The binder covers a patch of the bacterial protein YffB made of helices and their adjoining loops, with a methionine on one side and asparagines, a cysteine and a threonine on the other. All structures and binding effects described here are computed, not measured.

Target sequence: MKLYGIPNCNTVKKARTWLDENSVAYEFHDFKKLGIDEATIKQWLTQQPWDKLVNRAGMTWRNLSDAEIATVTDNLSAMQLMMTKTSVIKRPLLVKDDSLLALGFDEATYQQLFNH

Starting design, a 70-residue minibinder: GPRLLSLSEAAELIRRYIRSGDVEIFLRAFREGNLTEDDKDLLDEYFQHYEAQGDSRGLEALAERLERQQ

Backbone model:
Amino acid sequence: MKLYGIPNCNTVKKARTWLDENSVAYEFHDFKKLGIDEATIKQWLTQQPWDKLVNRAGMTWRNLSDAEIATVTDNLSAMQLMMTKTSVIKRPLLVKDDSLLALGFDEATYQQLFNH
Amino acid sequence: GPRLLSLSEAAELIRRYIRSGDVEIFLRAFREGNLTEDDKDLLDEYFQHYEAQGDSRGLEALAERLERQQ
Repeated sequence: MKLYGIPNCNTVKKARTWLDENSVAYEFHDFKKLGIDEATIKQWLTQQPWDKLVNRAGMTWRNLSDAEIATVTDNLSAMQLMMTKTSVIKRPLLVKDDSLLALGFDEATYQQLFNH
Repeated sequence: GPRLLSLSEAAELIRRYIRSGDVEIFLRAFREGNLTEDDKDLLDEYFQHYEAQGDSRGLEALAERLERQQ
């Protein structure tokens, strides 16, 4: 079980607290320390299209120029953005054995995933 | 080239954004506000919460803390 995110994000903290309190073992992947590799994003993109993985509501997306936004048109171009600006990736991501189980944190969703 | 804002100037831009809803004011605080990377992450999360739900309390608390650190 891997949880991807940024440790200072309140939503990521909520997910980590829930997993800890429910005795779910996981490894935390800190985007800001470790970045993300191409193989991992490609694996996610086999399960969800890029528009589900990229957070266009956040400041990293909103800080892109019009020219930069225009380059993000498909899974390949979005992958390049996600690798260079990991803060654009929706967080947290919950992954088990390469299966993307959840985007963001919703307690009811986590309860259903783990029978709680 | 643009200079970095003081923490008090960044806090004032955050407050102006709350009052006006003008995202360009907020983007300036984010880009030029001389914030730590941790504070940028908090600012972004509180921005999204305010945009989605109208709850300005996170942005207000962060602006107040930035002024005290100045």

In the starting model, binder helix 2 lies against target M59 and N63. Binder helix 3 runs from target K32, past N8 to T11, and on to the target stretch from N55 to R62. Each variant is built on the best design so far and compared with it. Mutations are always in the binder.

Variant 1 is F30→W, in helix 2, where the phenylalanine rests on target M59. For this binder, the mutation is predicted to help binding greatly. The tryptophan keeps M59 and also reaches target N63, while binder L27 loses its contact with M59. The larger ring probably covers more of this target helix. W30 is carried forward.

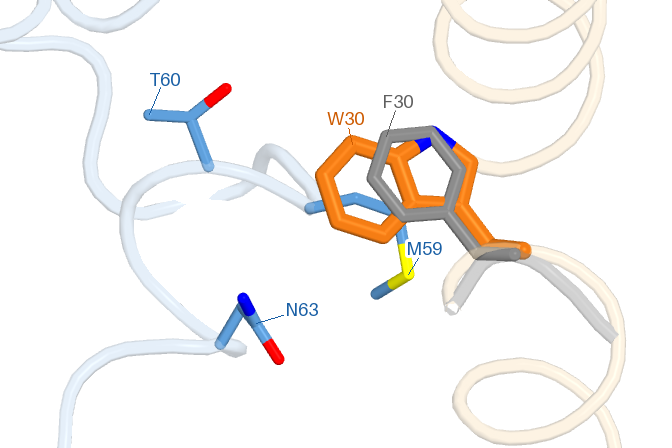
F30→W beside target M59, T60 and N63, with the old side chain in gray, the new one in orange and target residues in blue. Dashes in these pictures mark polar contacts in a single prediction; the discussion ignores those that don't recur across predictions.

Variant 2, W30→G, removes the ring that lies on target M59 and N63. The computed effect is a probable large impairment. Glycine makes no lasting contact with the target, binder L27 leaves target N63, and the salt bridge from binder E37 to target K32 disappears. Lost packing is the likely cause, perhaps compounded by a more flexible helix. W30 stays.

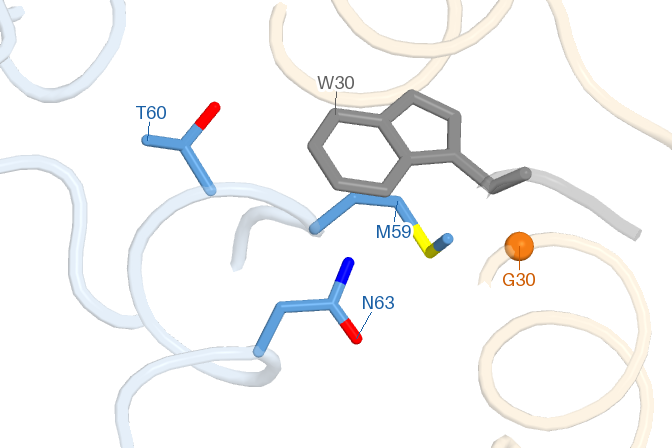
W30→G, shown with target M59, T60 and N63.

Variant 3 is E45→R, in helix 3. The glutamate sits against target C9 and N10 and hydrogen-bonds to the backbone of N10 and T11 and to the T11 side chain. Against the best design so far, the mutation is predicted to leave a far poorer binder. The complex cannot be modelled reliably, so the new contacts are unknown. A carboxylate suits backbone NH groups at the start of a helix, and arginine, itself a donor, presumably cannot stand in. E45 stays.

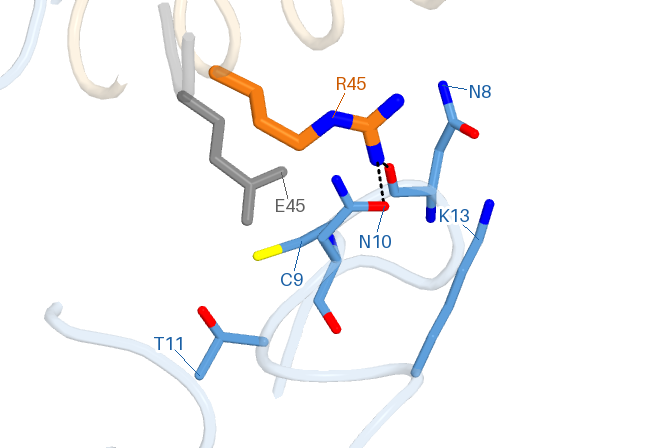
E45→R, shown with target N8, C9, N10, T11 and K13.

Variant 4, L27→F, changes a helix 2 leucine that touches target N63. Put simply, the binder is expected to stick about as tightly as before. The phenylalanine contacts target M59 instead, and binder E51 gains a salt bridge to target R62. This looks like an even trade of contacts, and L27 is retained.

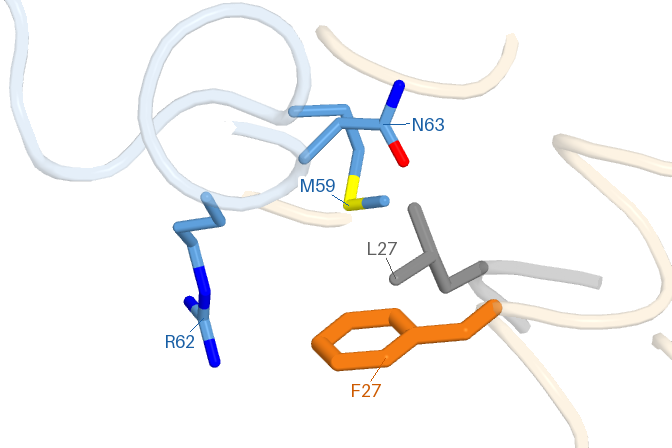
L27→F, shown with target M59, R62 and N63.

Variant 5 is Q48→T, in helix 3. The glutamine hydrogen-bonds to target N55 and lies against A57 and G58 in the same loop. As a result of the mutation, predicted affinity decreases sharply. Threonine only grazes these residues and is probably too short to bridge the gap. New contacts from binder L27, D41 and D44 to target M59, I6 and R91, respectively, do not compensate. Q48 stays.

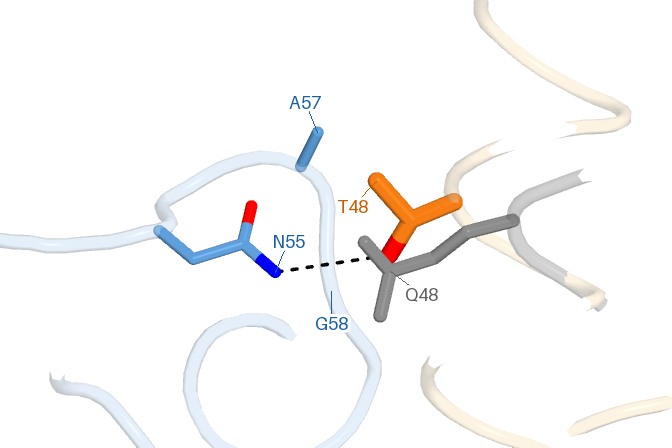
Q48→T, shown with target N55, A57 and G58.

Variant 6, L42→Q, replaces a helix 3 leucine that just brushes target N8 and N10. For this binder, the mutation is predicted to help binding. The glutamine makes only faint contact with target N8, so the contacts do not explain the gain. A polar side chain may simply sit more comfortably beside the asparagines. Q42 is carried forward.

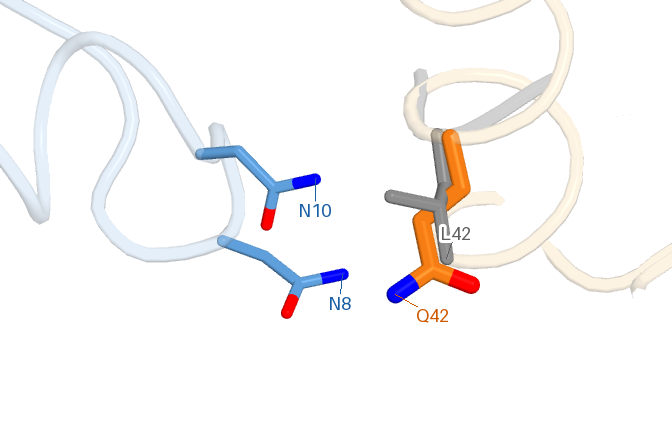
L42→Q, shown with target N8 and N10.

Variant 7 is G21→R + F26→I. Binder G21 lies in a loop with no persistent target contact, and F26, in helix 2, presses on target M59. In the model, the pair is a probable improvement. R21 also stays clear of the target and I26 still meets M59, so the contacts offer no clear reason, and neither mutation can be credited alone. Both are carried forward.

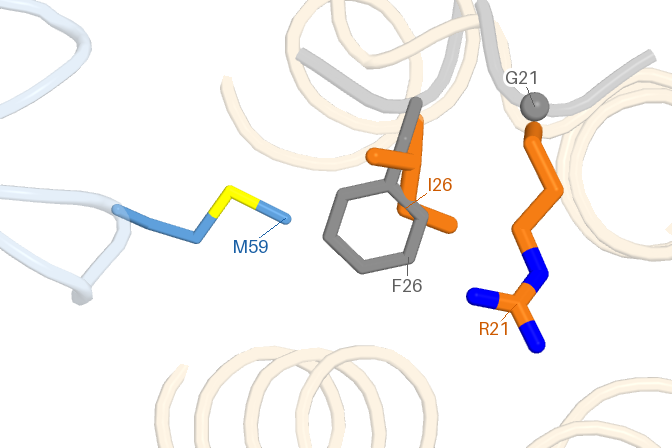
G21→R + F26→I, shown with target M59.

Variant 8, E32→D, shortens a helix 2 side chain that has no regular partner on the target. Against the best design so far, it is predicted to leave binding essentially unchanged. The aspartate has no partner either and keeps the negative charge, which probably accounts for the result. E32 is retained.

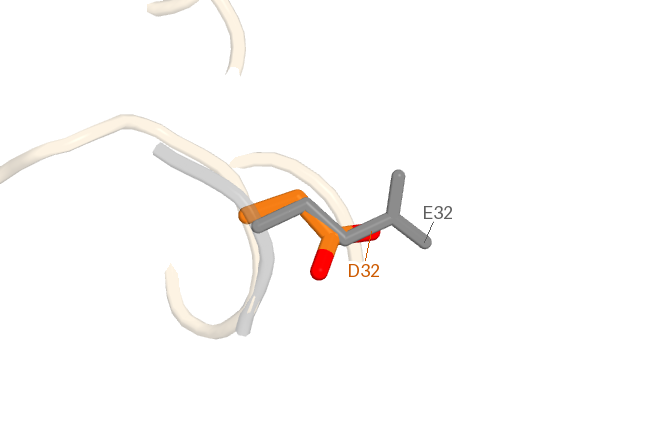
E32→D, with no target residue near enough to be drawn.

Variant 9 is L27→M + Y46→N. Binder L27 now rests against target R62 and N63, while Y46, in helix 3, skims target N10. Put simply, the pair is expected to make the binder stick much as before. M27 adds target M59 to the leucine's contacts, and N46 remains marginal. Binder Q42 gains a hydrogen bond to the target N8 backbone, and binder L43 meets M59. Both positions may be tolerant, though opposing effects could cancel. Neither mutation is kept.

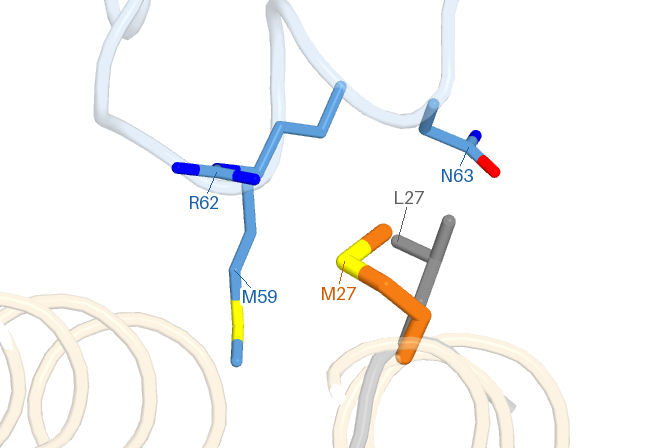
L27→M, shown with target M59, R62 and N63.

Variant 10, L27→Y, changes only the leucine on target R62 and N63. With this mutation, predicted affinity roughly holds. The tyrosine keeps both contacts, adds target M59 and hydrogen-bonds to R62, and binder R31 settles against N63. The added contacts bring no evident benefit, possibly because burying polar groups costs about as much as it returns. L27 is retained.

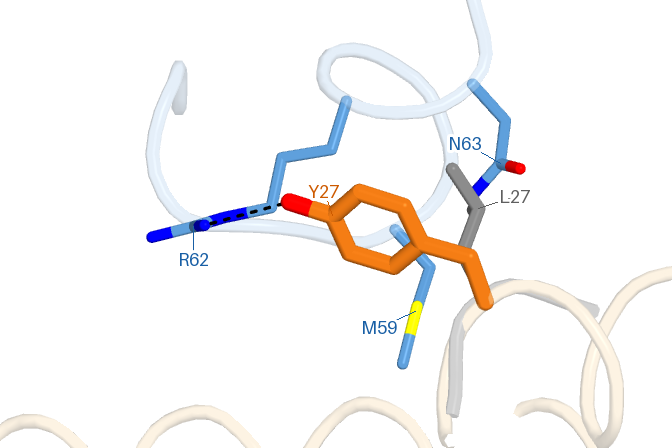
L27→Y, shown with target M59, R62 and N63.

Variant 11 is W30→S. In the best design so far, the tryptophan spans target M59, T60 and N63. For this binder, the mutation is predicted to hinder binding. Serine scarcely reaches M59, although binder R31 and L43 gain packing against target N63 and M59, respectively. A small polar group probably leaves bare much of the surface that the ring covers. W30 stays.

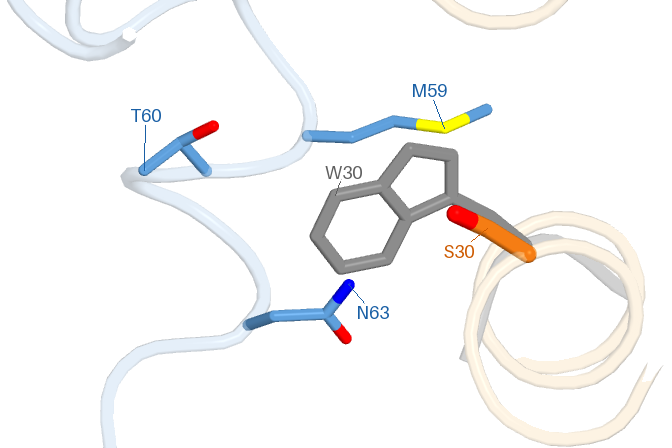
W30→S, shown with target M59, T60 and N63.

Variant 12, W30→G + Q48→Y, changes both the ring on target M59, T60 and N63 and the glutamine on target N55, A57 and G58. The computed result is a probable large impairment. G30 hardly meets M59, and Y48 keeps only A57, without the hydrogen bond to N55. Binder I26 loses target M59 and binder D44 loses target G58, though other contacts appear, including a salt bridge from D44 to target R91. Since W30→G alone is very damaging in an earlier background, the tyrosine's share is unknown. Neither mutation is kept.

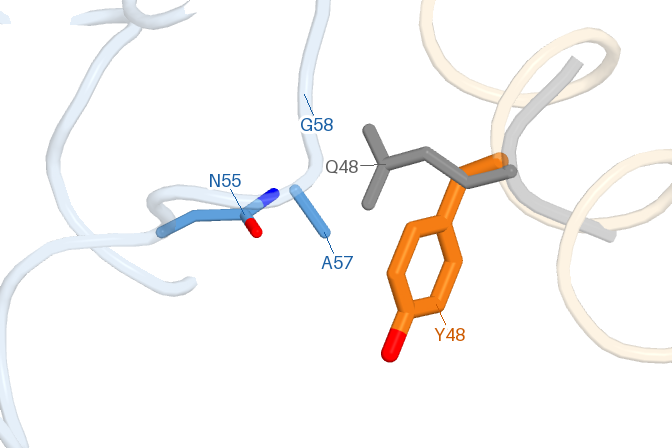
Q48→Y, shown with target N55, A57 and G58.

Variant 13, E37→W, replaces a helix 3 glutamate that forms a salt bridge with target K32. Against the best design so far, it is predicted to leave a poorer binder. The tryptophan makes only glancing contact with K32, and binder D38 comes away from target N8. The missing charge pair is the likely reason. E37 stays.

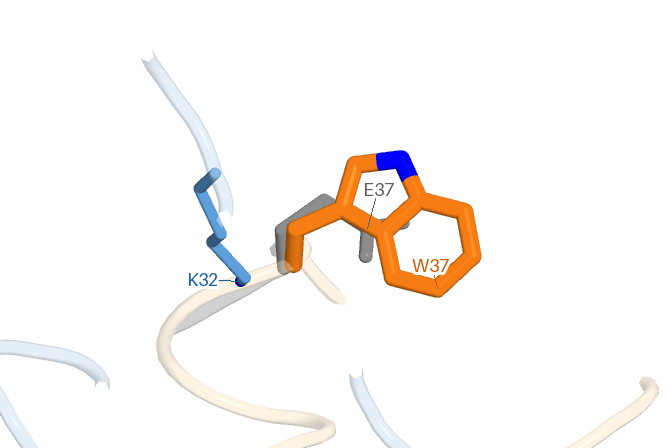
E37→W, shown with target K32.

Variant 14, W30→L, puts an aliphatic side chain in place of the ring over target M59, T60 and N63. Put simply, the binder is expected to stick less tightly. Leucine holds on to M59 alone. Binder R31, L43 and D44 pick up contacts with target N63, M59 and R91, respectively, but these apparently cannot replace the breadth of the indole. W30 stays.

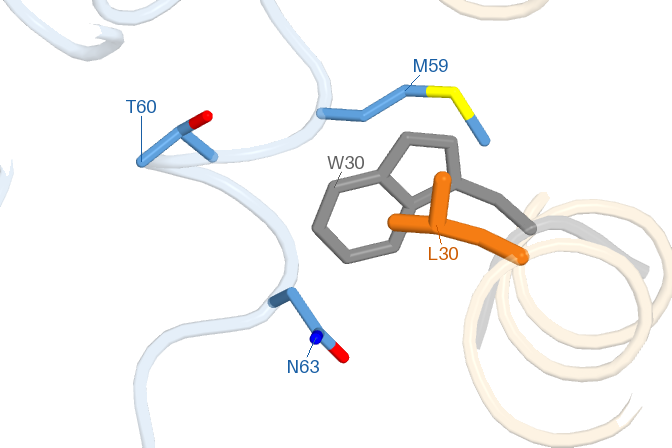
W30→L, shown with target M59, T60 and N63.

Variant 15 is F47→G, in helix 3, where the phenylalanine lies against target M59 and R62. As a result of the mutation, computed affinity decreases. Glycine has no sustained target contact, while R62 gains packing from binder V23 and a salt bridge from binder E51. The loss probably reflects less cover over M59, and glycine may also loosen the helix. F47 stays.

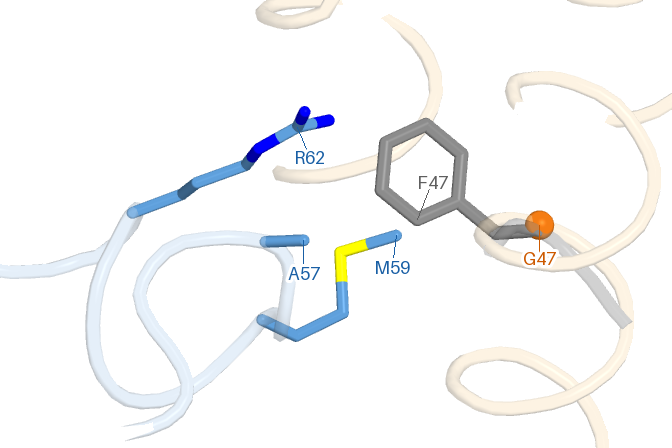
F47→G, shown with target A57, M59 and R62.

Variant 16 is D44→P, in the middle of helix 3. The aspartate fits against target G58 and M59 and hydrogen-bonds to the M59 backbone. For this binder, the mutation is predicted to hinder binding severely. Proline still touches M59 but loses G58 and the hydrogen bond, and binder D38 and D41 rearrange their contacts around target N8. Both the missing acceptor and proline's tendency to distort a helix probably contribute. D44 stays.

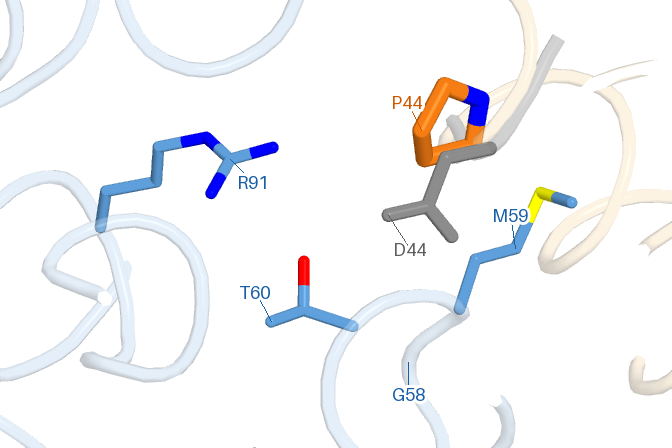
D44→P, shown with target G58, M59, T60 and R91.

The best design overall is variant 7, which differs from the start by G21→R + F26→I + F30→W + L42→Q. It is predicted to bind far better than the starting design, and its interface is modelled with confidence.

Final sequence: GPRLLSLSEAAELIRRYIRSRDVEIILRAWREGNLTEDDKDQLDEYFQHYEAQGDSRGLEALAERLERQQ

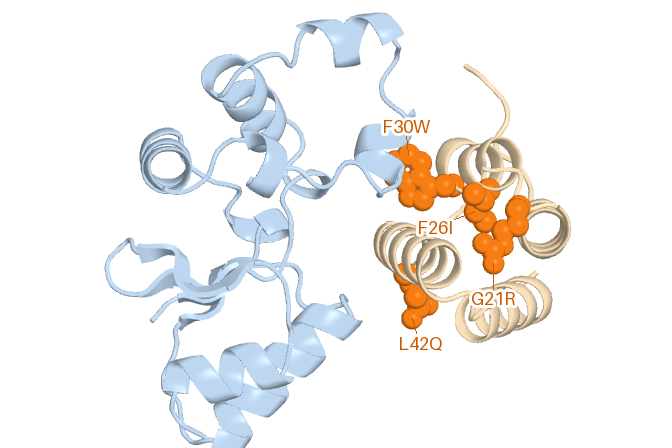
The whole final complex, with the target in pale blue, the binder in pale orange and the side chains that differ from the start as orange spheres.

The predictions favor a binder that surrounds target M59 with hydrophobic side chains, here I26, W30 and F47. Binder position 30 does best with a broad aromatic ring that also reaches target T60 and N63: tryptophan outranks phenylalanine, leucine, serine and glycine. At binder position 47, the ring against target M59 and R62 is worth keeping.

Along binder helix 3, the predictions favor polar side chains of the right length and charge. E45 accepts hydrogen bonds from target N10 and T11, D44 accepts one from the target M59 backbone, Q48 reaches target N55, and E37 joins D41 in pairing with target K32. Glutamine is preferred to leucine at binder position 42, and R21 and I26 are supported only as a pair. Binder position 27 tolerates several large side chains without a predicted gain, even when they add contacts.

The changes to avoid in the binder are shrinking W30 or stripping the ring from F47, reversing the charge of E45, shortening Q48 to threonine, trading the charge of E37 for bulk, and placing proline at position 44.